User: What surface does this minibinder cover on its target, a bacterial iron-containing alcohol dehydrogenase?

Target: MPIAYRDGKNREARHQMALAALEEGICINNSSVTLVHGLSRPIGALFHVAHGISNAMVLKACFSFALEGTYERFADLARAIGVADAQMGDIAAAEQFLKAIEHICEVCEVPTLEKYGIPREEFYAAIPKMAQDALDSGSPGNTRKAPTFEDCQEIYKATYAR

Starting binder: MEEKYAKLLREFRKALKKIKAKGLTPEEQEKIKENILSMFIDILIMLLEALDDDEEDEEVEELAEMLKRFLERVRNFRR

Structure prediction before any mutation:
């Protein structure tokens, strides 16, 4: 039972890690909270979008931002998950990764924010608050260009324009 | 591939089939799509965190294989 018990607590362990990191302050800003989670939570909170759907809504815009200066890592990822072959160049392989993301969103019929029923003016008016809330809740990835307040706002605009 | 990941892949495939099931209310369809998205995104986030934080080769390989199998199922989901 210990392995199954430990596996069943995987979600709890991640939650406890997040709480511990929050209590230490600076570590939260430099570690494990991803750009996707950080930007999706304010959408769910303000507009009552289900967690899985809001994550999917921001996914492409977040990865498009993260791709700058990191094509090799996303190319390695694309090859590892089988959406690019080993001989494909890094830019092309990273593009295949983005296409795979779009495909799962298409299969699941992820709506745009507009089709979900959130008006453009209402969403854009909320962007400064959502960007601030995202940054206050924890930093995105630990080794790449951290997004500024303006970067978060541009990601939200790209999310809506989808 | 660990048994827990094999079970998750089976649940993902079942959820894809349920999207095509007749007689679902709009609320039931939305819930199934939400479950599929949640499963995929959770695994993707765990892989991205493994790549950013520790780069443990075995954990990265296992998560990548799971995403690969998710994506193969999605590609073959067409009618």
């Amino acid at each position: 039972m210990p392995i199954a018990y430990r596996d069943g607590k995987n979600r709890e362990a991640r939650h406890q890690m997040a709480l511990a990191a929050l209590e230490e302050g600076i570590c939260i800003n430099n570690s494990s909270v991803t750009l996707v989670h950080g930007l999706s939570r304010p959408i769910g909170a303000l507009f009552h979008v289900a967690h899985g759907i809001s994550n999917a809504m921001v996914l492409k815009a977040c990865f498009s931002f993260a791709l700058e200066g990191t094509y090799e890592r996303f190319a390695d990822l694309a090859r590892a998950i089988g959406v690019a072959d080993a001989q494909m160049g890094d830019i092309a392989a990273a593009e295949q990764f983005l296409k795979a993301i779009e495909h799962i969103c298409e299969v699941c019929e992820v709506p745009t924010l507009e089709k979900y029923g959130i008006p453009r003016e209402e969403f854009y008016a909320a962007i400064p608050k959502m960007a601030q809330d995202a940054l206050d809740s924890g930093s995105p990835g630990n080794t790449r260009k951290a997004p500024t307040f303006e970067d978060c706002q541009e990601i939200y605009k790209a999310t809506y324009a989808r | 591939m660990e048994e827990k990941y094999a079970k998750l892949l089976r649940e993902f495939r079942k959820a894809l089939k349920k999207i095509k099931a007749k007689g679902l209310t709009p609320e039931e369809q939305e819930k199934i799509k939400e479950n599929i998205l949640s499963m995929f995104i959770d695994i993707l986030i765990m892989l991205l965190e493994a790549l950013d934080d520790d780069e443990e080769d075995e954990e990265v390989e296992e998560l990548a294989e799971m995403l690969k199998r998710f994506l193969e199922r999605v590609r073959n989901f067409r009618r």

Reply: It covers a mostly helical, largely hydrophobic surface with some polar and charged residues. The binder, 79 residues long, lays its second and third helices across it. All structures and changes in binding here come from computation, not measurement. Each step mutates the template, meaning the best design so far, and is compared with it.

User: What does I45->F do, in helix 2?

Reply: Predicted affinity increases. Isoleucine rests against target T34, whereas phenylalanine meets target V33. The binder shifts, its E34 reaching target I53 and its I41 leaving target N55. The larger ring may fill this hydrophobic patch better. This design becomes the template.

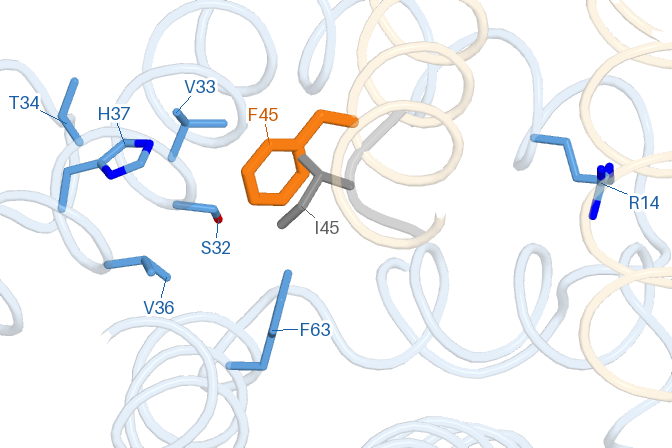
I45->F, with the old side chain in gray, the new in orange and target residues, including V33 and T34, in blue. In every panel, a dashed line is a polar contact in that particular model; the text counts only contacts that most of the models share.

User: And F45->L at the same position?

Reply: It underperforms badly in silico. Leucine keeps target V33 and adds V36 and F63, but the binder moves and its K33 loses target C108 and the salt bridge to E109. The ring may support a better overall placement than either aliphatic side chain. F45 stays.

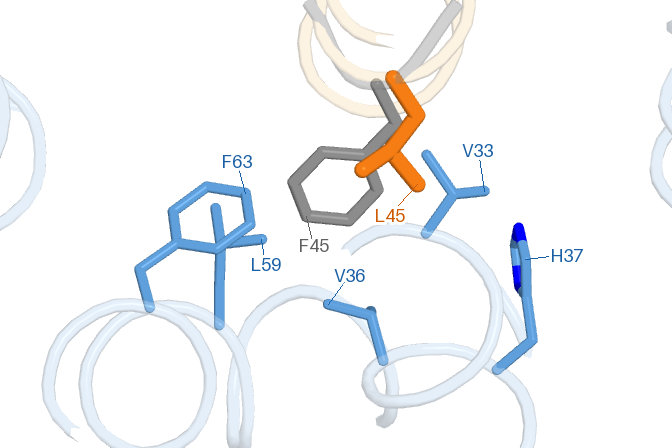
F45->L near target V33, V36 and F63, with the old binder laid onto the new pose.

User: What about L71->K in helix 3?

Reply: Predicted affinity decreases sharply. Leucine sits against target I81 and A100, while the lysine variant has no reliably predicted placement. Burying a charge among those nonpolar residues is the likely cost.

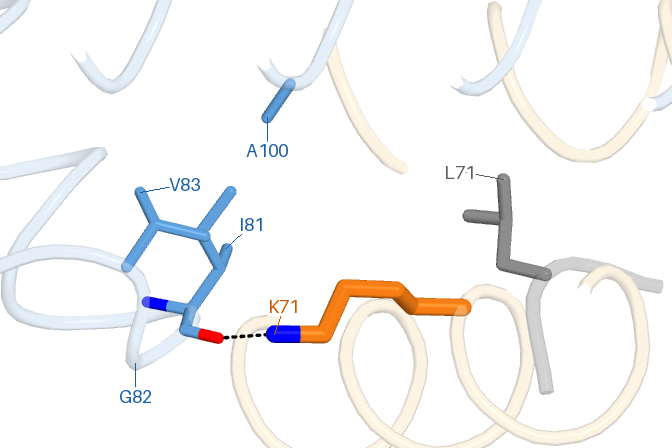
L71->K beside target I81 and A100.

User: How does I19->L in helix 1 fare?

Reply: It outperforms the template in silico. Isoleucine only grazes target V107 and C108, and leucine has no consistent target contact. The binder repositions and its D52 gains target N29, so the benefit may be indirect, perhaps through packing between the binder's helices. The template now carries I19->L/I45->F.

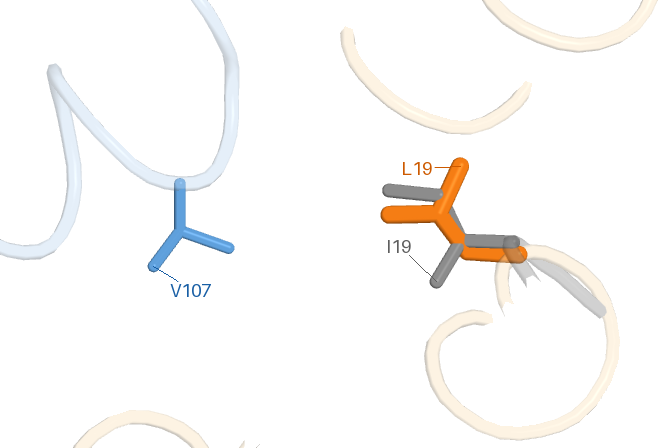
I19->L near target V107, with the old binder overlaid on the new pose.

User: What follows from R75->E in helix 3?

Reply: Predicted affinity decreases. Both side chains just brush target H103. The charge reverses and the binder shifts, but the contacts do not explain the loss.

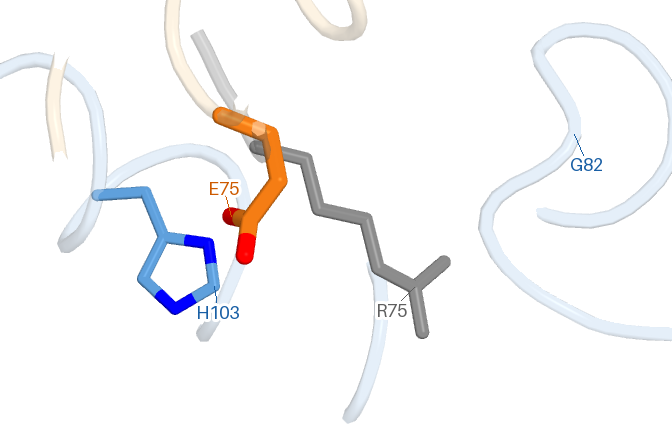
R75->E with target G82 and H103.

User: And E61->N, in the same helix?

Reply: This mutation underperforms in silico. Neither residue holds a steady contact with the target. Binder D52 loses target N29, though the link to position 61 is unclear.

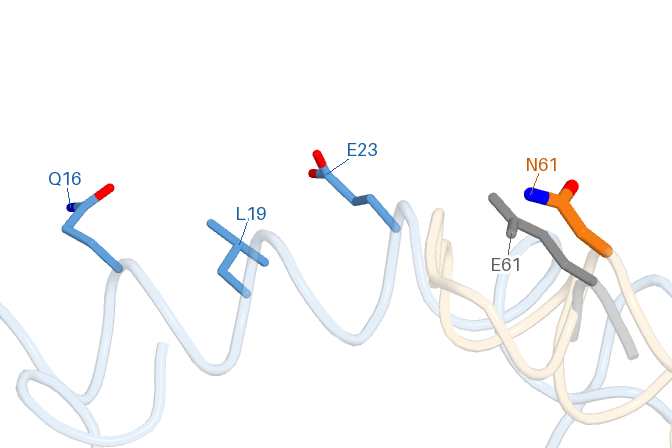
E61->N with target Q16, L19 and E23.

User: What happens with F77->V, in the loop after helix 3?

Reply: There is a large decrease in predicted affinity. Phenylalanine lies against target V107, while valine makes no lasting contact, probably because it is too short. The binder also moves, separating its L48 from target V33.

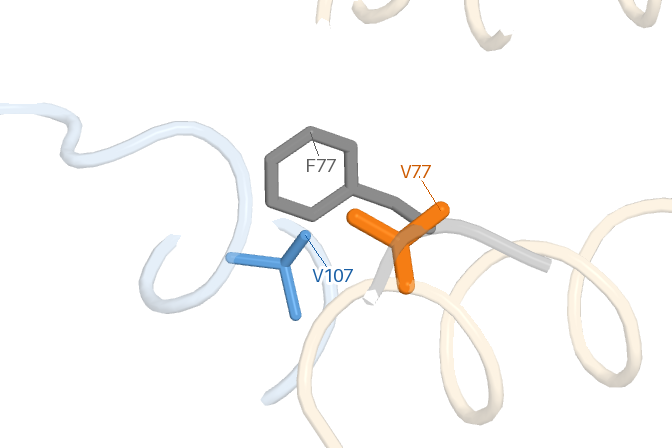
F77->V beside target V107.

User: What about E2->R, near the N terminus?

Reply: Predicted affinity is essentially unchanged. Neither side chain engages the target. Binder K68 picks up target G82 without evident benefit, and the template keeps E2.

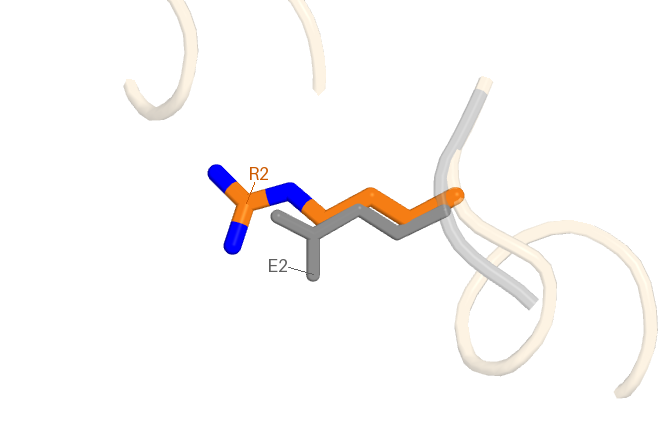
E2->R, with the old binder overlaid on the new pose and no target residue close enough to draw.

User: How does L51->Y in helix 2 compare?

Reply: It comes out about level in silico. In the template, leucine has no stable target contact. Tyrosine reaches target R73, D76 and L77 and hydrogen bonds to D76. Elsewhere, binder L44 gains target I101 and binder D52 loses target N29. Added contacts need not bring a net gain, and the mutation is not kept.

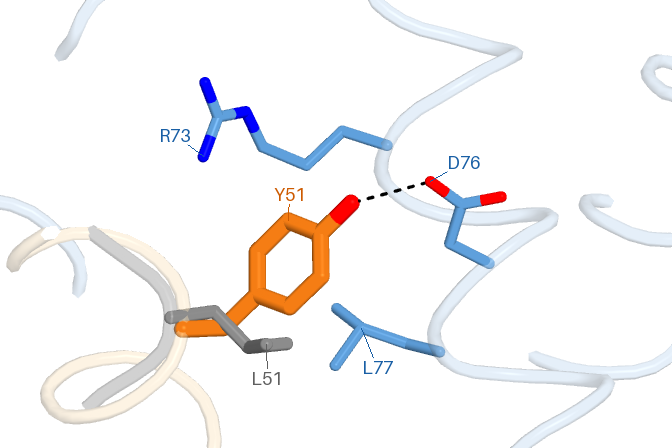
L51->Y with target R73, D76 and L77, the old binder overlaid on the new pose.

User: And K33->H, earlier in that helix?

Reply: Predicted affinity holds steady. Lysine touches target C108 and E109, forming a salt bridge with the latter. Histidine touches both and hydrogen bonds to the C108 backbone, while in the shifted pose binder Q29 hydrogen bonds to target E109. These bonds may offset the missing salt bridge. The template retains K33.

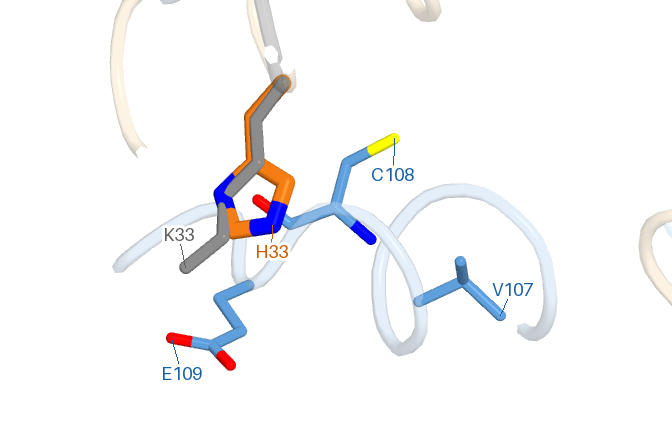
K33->H with target C108 and E109, the old binder overlaid on the new pose.

User: What does F40->Y do, midway along helix 2?

Reply: It underperforms by a wide margin in silico. Phenylalanine contacts target I101 and I104, but tyrosine keeps only I104. The binder shifts, and although its F45 gains target F63, its L48 loses target V33 and F63. The added hydroxyl is probably poorly accommodated beside the isoleucines.

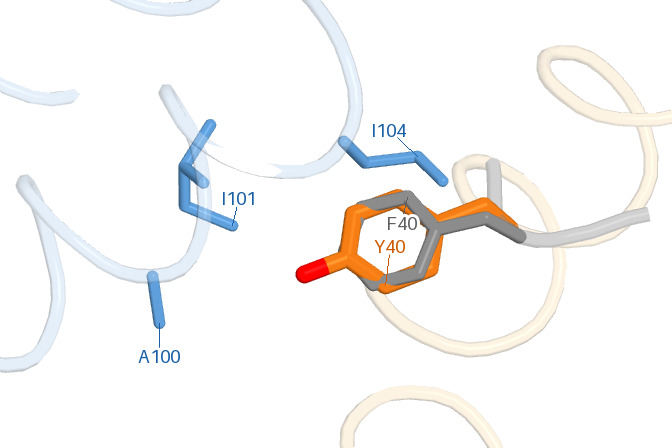
F40->Y beside target I101 and I104.

User: What about D52->G, at the end of helix 2?

Reply: The two designs perform about equally in silico. Aspartate contacts target N29 and N30 and hydrogen bonds to the N30 backbone, whereas glycine only skims target I26 and N30. Binder L48 gains target N29, which may compensate. D52 stays, though it appears dispensable.

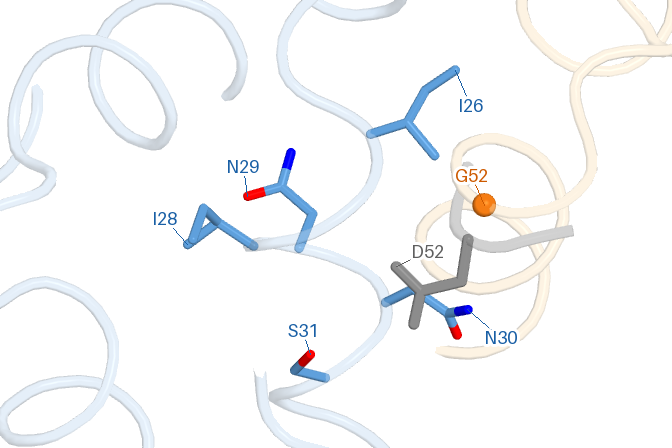
D52->G with target I26, N29 and N30.

User: And D54->Y, in the loop that follows?

Reply: Predicted affinity decreases steeply. Aspartate has no persistent target contact, and tyrosine scarcely reaches target R73. Binder D52 loses target N29, but that also happens in neutral steps, so the contacts leave this large drop unexplained.

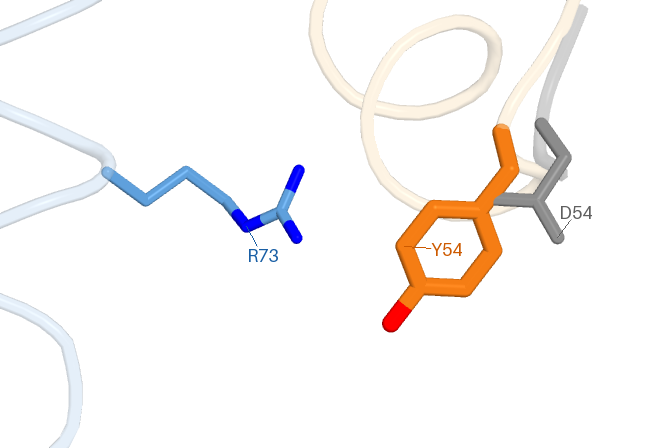
D54->Y near target R73, with the old binder overlaid on the new pose.

User: How does L48->N in helix 2 turn out?

Reply: It underperforms the template in silico. Leucine nestles against target V33 and F63. Asparagine instead hydrogen bonds to target R73, and the binder shifts, bringing its E30 to target I53 and Y116. The new interactions apparently fail to repay the lost hydrophobic packing.

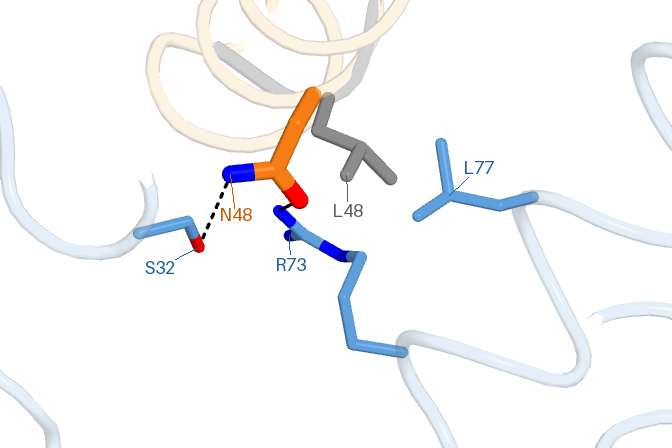
L48->N with target S32, R73 and L77, the old binder overlaid on the new pose.

User: What comes of V74->Q in helix 3?

Reply: Predicted affinity decreases greatly. Valine fits against target I104 and V107, with a backbone hydrogen bond to target H103. Glutamine retains only a glancing touch on V107, and as the binder moves, its L48 loses target V33 and F63. A longer, polar side chain seems ill suited to this nonpolar spot.

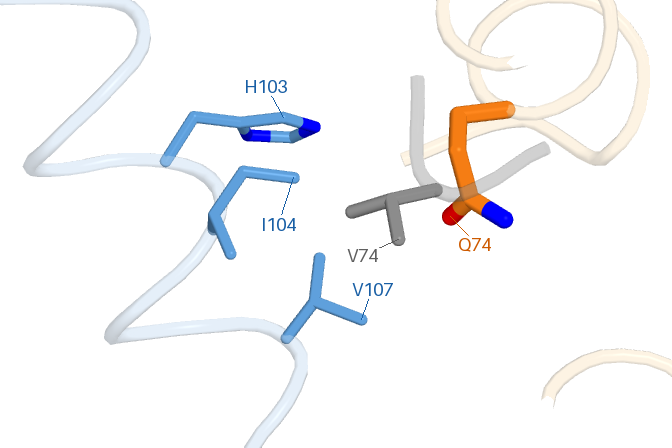
V74->Q beside target H103, I104 and V107.

User: Which design is best overall, and what does this target want from a binder?

Reply: The best is the template carrying I19->L/I45->F, which far outperforms the starting design in silico and has a confidently predicted interface.

Final binder: MEEKYAKLLREFRKALKKLKAKGLTPEEQEKIKENILSMFIDILFMLLEALDDDEEDEEVEELAEMLKRFLERVRNFRR

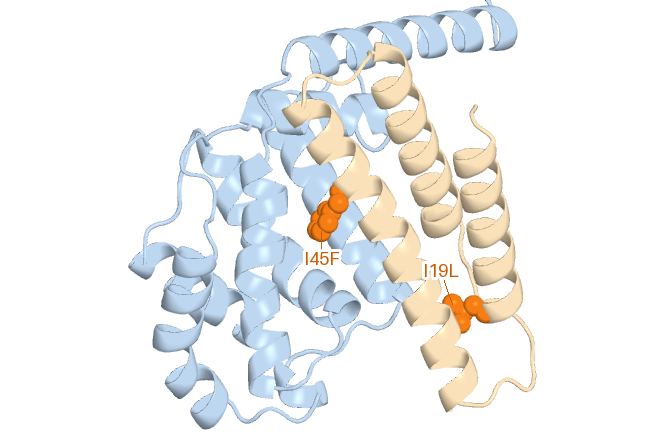
The whole final complex, with the target in pale blue, the binder in pale orange and the side chains from I19->L/I45->F as orange spheres.

The predictions favor a hydrophobic face spanning two binder helices. On helix 2, that means phenylalanine at 45 against target V33, V36, H37 and L59, phenylalanine at 40 against target I101 and I104, and leucine at 48 against target V33 and F63. On helix 3 and the following loop, it means leucine at 71 for target I81 and A100, compact valine at 74 for target I104 and V107, and a large ring at 77 for V107.

Away from the main contacts, the predictions prefer binder L19, D54, E61 and R75 to the alternatives tried, for unclear reasons. Binder positions 2, 33, 51 and 52 tolerate the tested mutations without gain. Above all, the predictions argue against polar or charged groups at 40, 48, 71 and 74, and against smaller aliphatic side chains in place of the rings at 45 and 77.